# Swapping side chains in a minibinder for a HIRAN domain protein

The target is a HIRAN domain-containing protein from Actinomycetes, possibly a single domain of it. The site combines strands, a helical surface and nearby loops.

Target sequence: MTILLARPVRGVSVRSRKSPGNCAPDWGYAVVDFEPIPDGESSSVEFACAPCHDTELNDALAEGGLIELAGTGTHDPGRRRGEPVSARVVVRVIQQAEVDSCAAVYRGLGVLAVREMLNCLDQDRAPQPIITRISIGFRP

Starting binder, 76 residues: MTEEQKKEIVKRLAEKDTGKPIEAEYDEDSPYKWVFKYDEEEDVYLAQVYKKGSDFWLYALELESIEKLKNFLKNQ

All structures and binding outcomes here come from computed models, not measurements. Each step alters the best design so far, called the template. The first template is the starting binder, which has no reliable placement on the target. Target residues are always marked "target"; all others are the binder's.

## Step 1: I66V

Q: With I66V, how would the binder fare against the template?

A: It is predicted to be on par. Trimming this helix 2 side chain leaves the binder without a settled position.

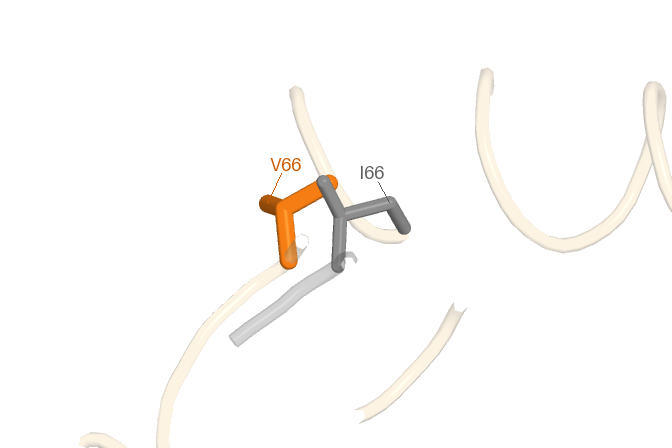
I66V, with no target residue near enough to draw; close-ups show old side chains in gray, new in orange and target residues in blue. Dashes in these pictures mark polar contacts in a single prediction; the text goes by what most predictions agree on, which may be fewer bonds.

## Step 2: E42R

Q: Does E42R bind more tightly or more loosely than the template?

A: More loosely, by prediction. A loop charge is reversed, but neither version docks convincingly, so contacts cannot say why.

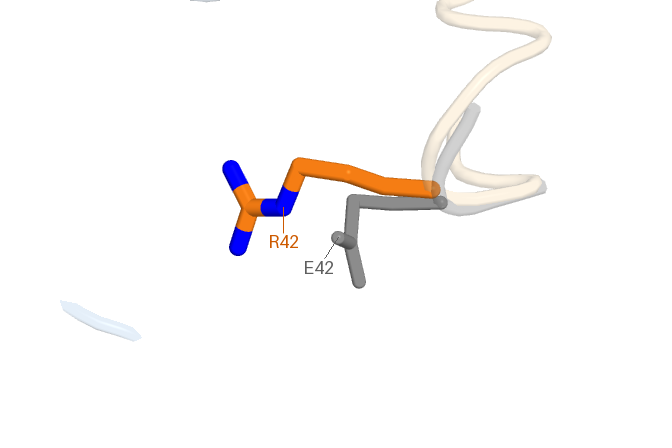
E42R, with the old binder laid onto the new pose and no target residue near enough to draw.

## Step 3: A60D

Q: Is A60D an upgrade?

A: Yes, a large predicted upgrade, and the new template. The binder now docks clearly. On strand 4, D60's backbone hydrogen-bonds to target T132 and R133. Its side chain packs against target R133, forms a salt bridge with it and hydrogen-bonds to its backbone. A short carboxylate, unlike alanine, can probably anchor the paired strands this way.

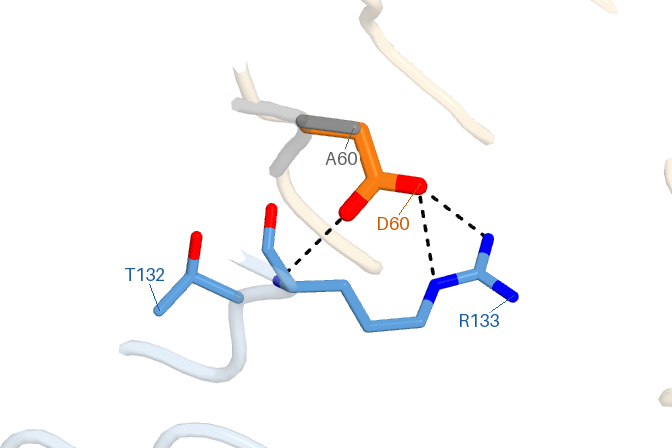
A60D with target T132 and R133.

## Step 4: E64M

Q: Would E64M make binding weaker or stronger?

A: Much weaker, the model predicts. Loop residue E64 rests against target I131, yet greasy methionine leaves the docking uncertain. This loop may need a polar or acidic residue.

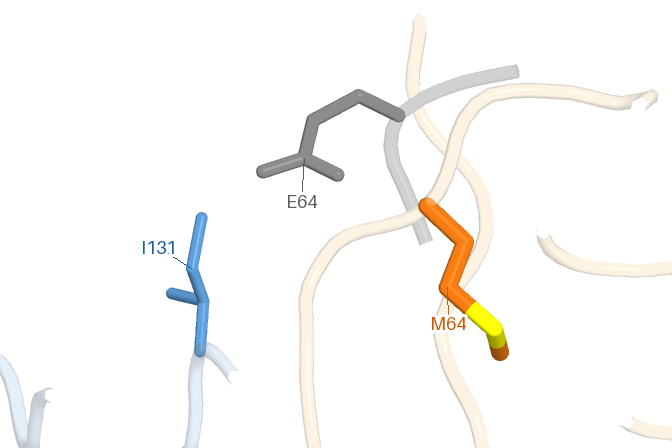
E64M laid onto the earlier pose, with target I131.

## Step 5: L58M/L61A/K74G

Q: How would a binder carrying L58M/L61A/K74G fare?

A: Far worse than the template, by prediction. L58 pairs backbones with target S135 and packs against target F138, L61 grazes the target strand, and K74 leans on target Q123. The variant has no dependable placement, and no single swap can be blamed.

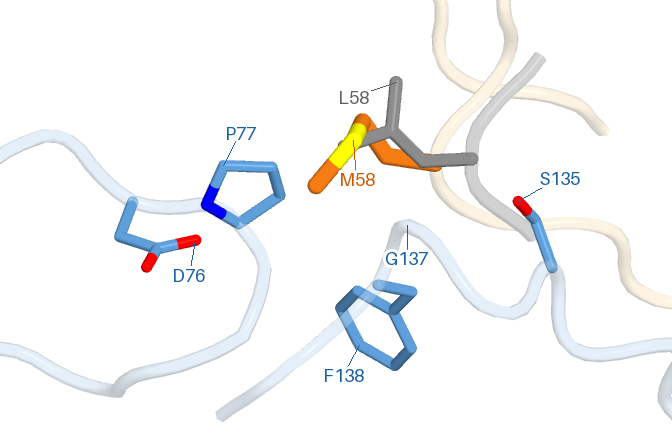
L58M laid onto the earlier pose, with target P77, S135 and F138.

## Step 6: Y26K/D60A/K68S

Q: Does Y26K/D60A/K68S tighten or loosen binding?

A: It is expected to loosen it greatly. A60 keeps the backbone bonds but loses the salt bridge to target R133. In a loop, Y26's packing against target P77 gives way to a lysine near the like-charged target R115. Both changes plausibly hurt, despite new contacts elsewhere, but the three swaps are not separated here.

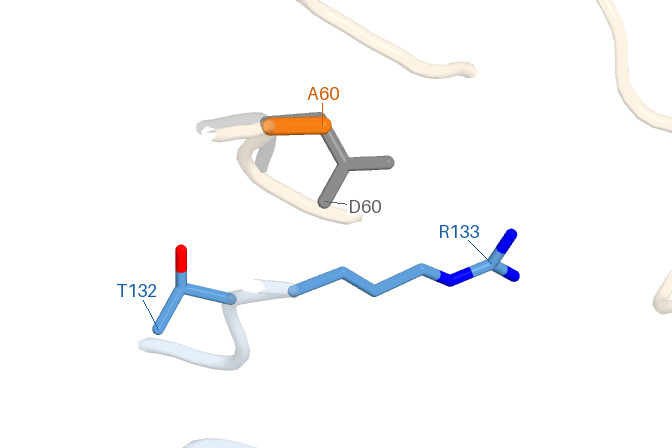
D60A with target T132 and R133.

## Step 7: L58Q

Q: Is L58Q an upgrade?

A: No, a large predicted downgrade. L58, on strand 4, bonds to target S135 through its backbone and lies against target F138. With glutamine, no clear docking emerges, suggesting that strand pairing here needs hydrophobic support.

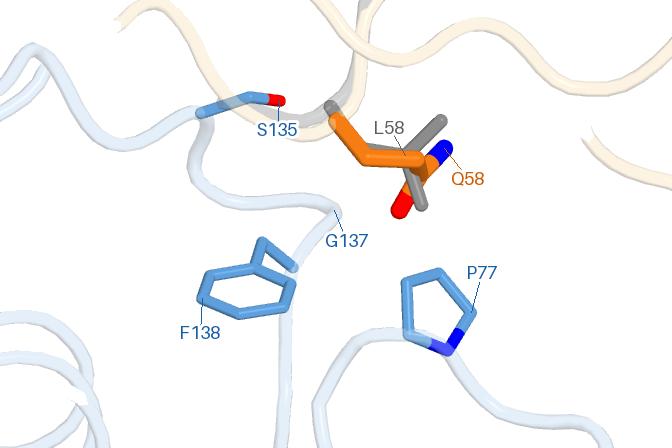
L58Q laid onto the earlier pose, with target P77, S135 and F138.

## Step 8: K68S

Q: Would K68S alone bind more weakly or more strongly?

A: More strongly in the model, so it becomes the template. On helix 2, K68 only brushes target Q128 and P129, whereas S68 makes a backbone hydrogen bond to target Q128. Elsewhere, N71 meets target R125, N75 bonds to target D122, and D60 gains a salt bridge to target R17. The smaller side chain may let the helix settle closer.

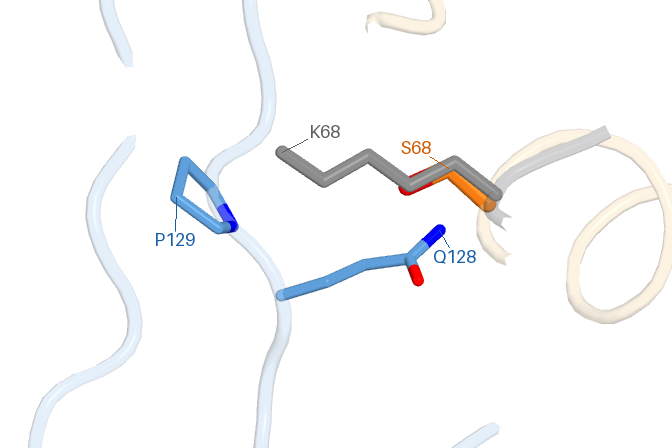
K68S with target Q128 and P129.

## Step 9: Y32N

Q: Were the binder to carry Y32N, how would it fare?

A: Worse than the template, the model suggests. Both side chains touch target P77 from strand 2, but an aromatic ring probably covers proline better than a small amide does.

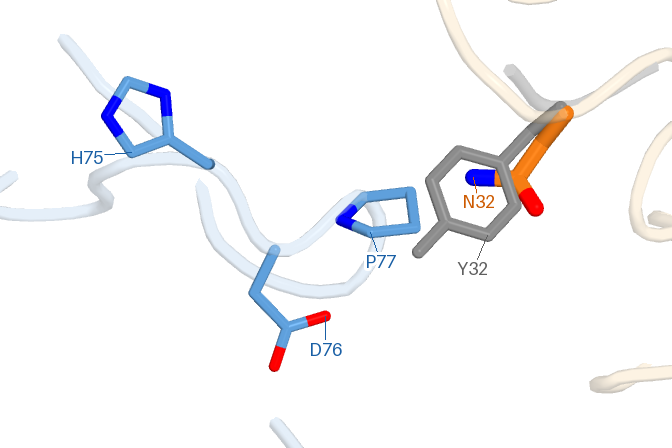
Y32N with target H75, D76 and P77.

## Step 10: K7E/Y32N/Y50F

Q: Does K7E/Y32N/Y50F hold the target more tightly or more loosely?

A: Far more loosely, as computed. N32 slips off target P77, and D60's bridge to target R17 and S68's bond to target Q128 disappear. Positions 7 (helix 1) and 50 (strand 3) make no lasting target contact, so their share is unclear.

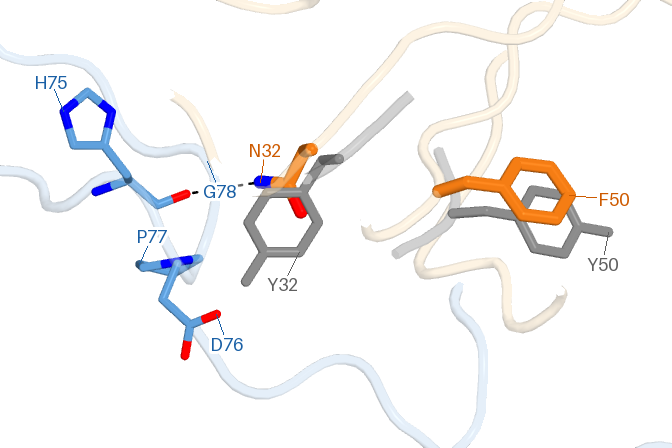
Y32N/Y50F with target H75, D76, P77 and G78.

## Step 11: L46A

Q: Does L46A count as an upgrade?

A: No, it is modelled as a large downgrade. L46, on strand 3, only skims target R17. With alanine, however, D60 loses its bridge to that arginine and Y59 leaves target L112, although other contacts form. Bulk here may support the neighboring strand.

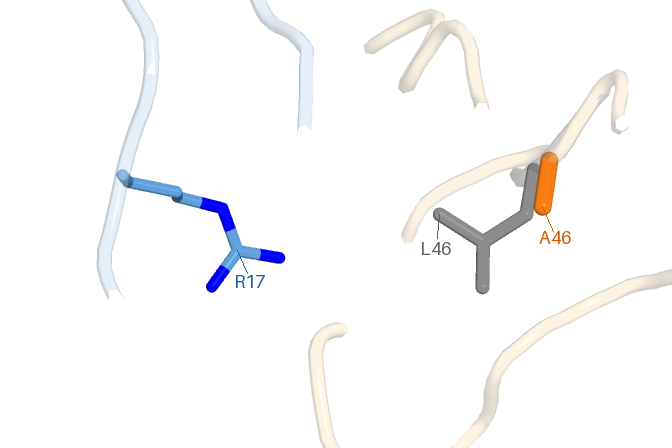
L46A with target R17.

## Step 12: Q48S/Y50F/L63F

Q: Would Q48S/Y50F/L63F weaken or strengthen binding?

A: It is predicted to strengthen it, and all three swaps join the template. S48 gives up a faint contact with target R133, position 50 still has no steady partner, and F63 grazes target Q128 as leucine did. These contacts neither explain the gain nor single out a swap.

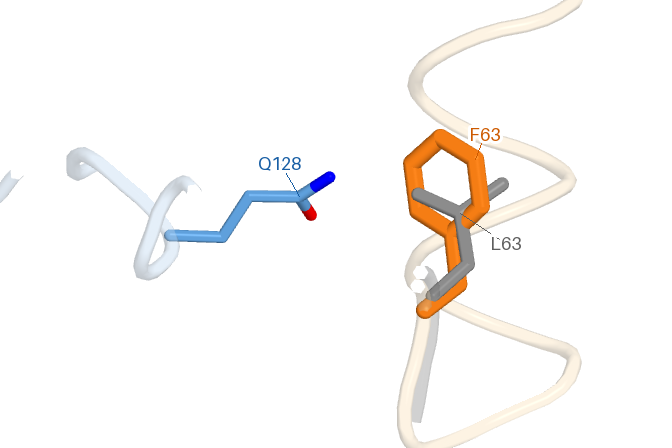
L63F with target Q128.

## Step 13: Y32N

Q: How would Y32N fare on this template?

A: The prediction is worse. Asparagine hardly reaches target P77, and packing against target L112, I131 and Q123 thins elsewhere. The tyrosine ring seems to help seat the whole binder.

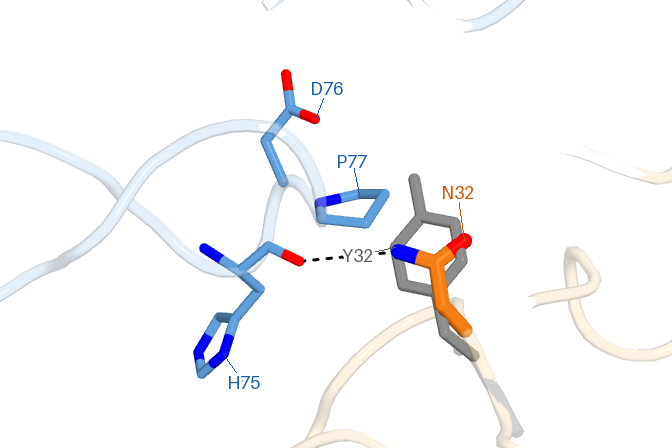
Y32N with target H75, D76 and P77.

## Step 14: Y59L/E62A/S68N

Q: Is binding tighter or looser with Y59L/E62A/S68N?

A: Neither; predicted binding is about equal, so the template stays. On strand 4, L59 keeps target F138 but loses tyrosine's contacts with target L112, I134 and R115. A62 loses the salt bridge to target R17 but still pairs backbones with target I131. N68's added packing against target Q128 and a new bridge from E42 to target R17 may compensate.

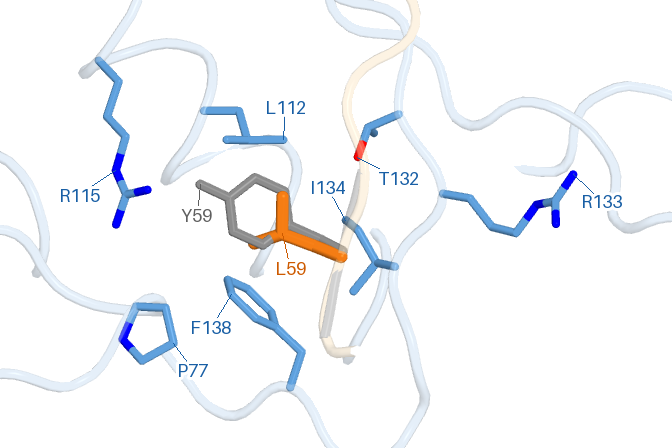
Y59L with target L112, R115, I134 and F138.

## Step 15: L46R

Q: Is L46R an upgrade?

A: More of a predicted sidegrade, and it is not kept. Where leucine skimmed target R17, arginine lies against target R133, with packing perhaps offsetting charge repulsion. Taken with L46A, this suggests size matters more than charge here.

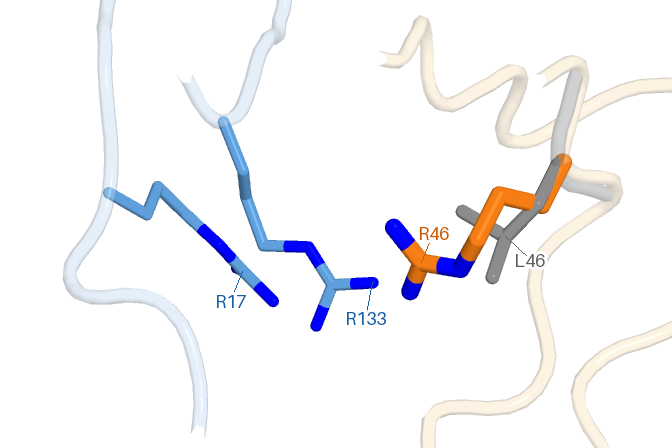
L46R with target R17 and R133.

## Step 16: L58I/Y59R/D60N

Q: Would L58I/Y59R/D60N give weaker or stronger binding?

A: Much weaker binding is expected. The template's three residues grip the target strand and its surroundings, while the variant finds no reliable position. Removing an acid and adding a positive charge near target R17, R115 and R133 is probably unfavorable, though L58I may contribute too.

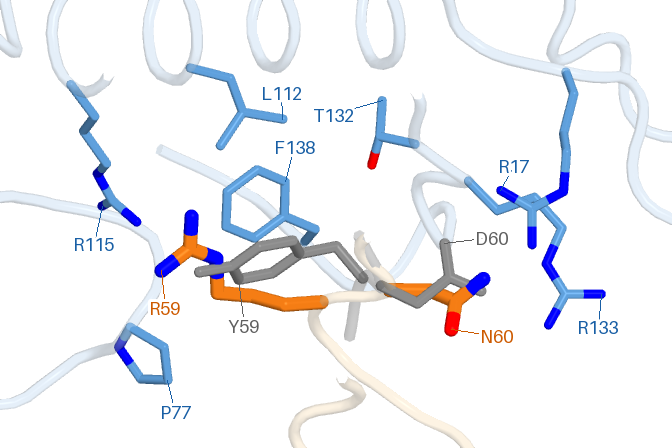
Y59R/D60N laid onto the earlier pose, with target R17, R115 and R133.

## Step 17: A47Q

Q: With A47Q, how would the binder compare with the template?

A: Far worse, by prediction. Neither side chain steadily contacts the target from strand 3, yet Y59 loses its hold on target L112 and R115 as other contacts form. Glutamine may crowd the binder's own fold.

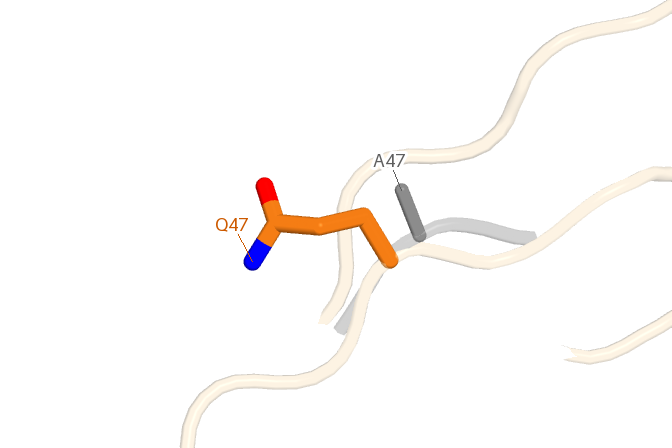
A47Q, with no target residue near enough to draw.

## Step 18: D60A

Q: Does D60A alone bind more tightly or more loosely?

A: Much more loosely in the model. The backbone bonds survive, but the salt bridges from position 60 to target R17 and R133 vanish. E42 and D39 pick up those arginines, apparently without making up for an acid on the paired strand.

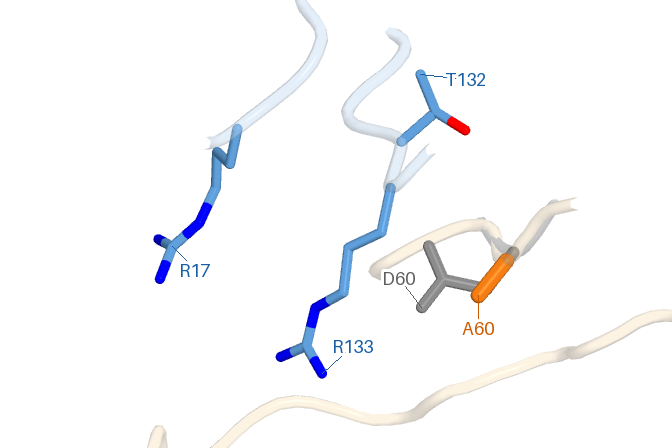
D60A with target R17, T132 and R133.

## Step 19: L61G

Q: Is L61G an upgrade?

A: No, a large computed downgrade. L61 only brushes target L112 and I130 through T132, yet with glycine the docking becomes uncertain. Losing hydrophobic bulk and gaining flexibility probably unsettles strand 4.

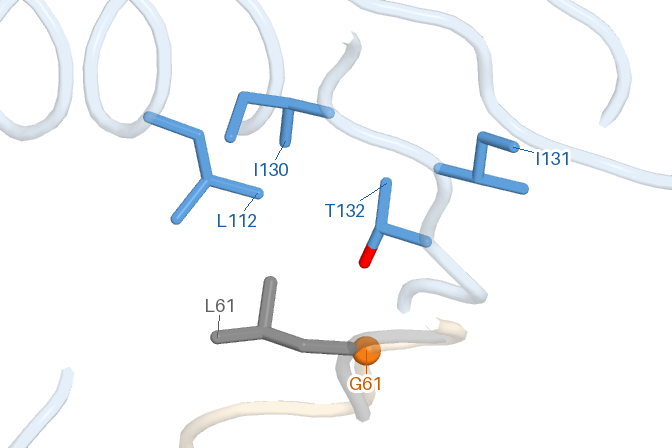
L61G laid onto the earlier pose, with target L112, I130, I131 and T132.

## The resulting design

The best design carries Q48S/Y50F/A60D/L63F/K68S. It has a confidently modelled interface and is predicted to bind far better than the start.

Final sequence: MTEEQKKEIVKRLAEKDTGKPIEAEYDEDSPYKWVFKYDEEEDVYLASVFKKGSDFWLYDLEFESIESLKNFLKNQ

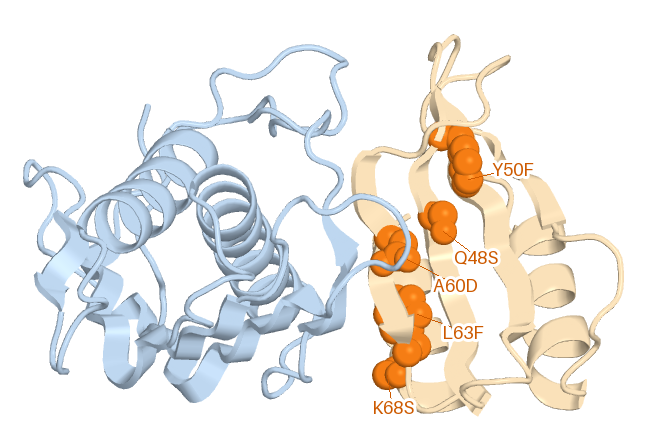
The final complex, with the target pale blue, the binder pale orange and side chains that differ from the start as orange spheres.

## What this target wants

The predictions favor a binder strand that pairs with target I131 through S135 using the backbones of positions 58, 60 and 62. The clearest preference is aspartate at 60, bridging target R17 and R133. Hydrophobic leucine at 58 and aromatic tyrosine at 32 cover target P77, alongside Y26. On helix 2, serine is favored over lysine at 68, with N71 and N75 supplying hydrogen bonds around target D122, Q123 and Q128.

Residues with little direct contact matter too: the models favor bulk at 46, small alanine at 47 and leucine at 61. Q48S/Y50F/L63F is supported only as a set, and smaller residues at 59 and 62 are tolerated in the combination tried with S68N.

The predictions argue against removing the acid at 60, or placing glutamine at 47 or 58, asparagine at 32, alanine at 46, glycine at 61 or methionine at 64.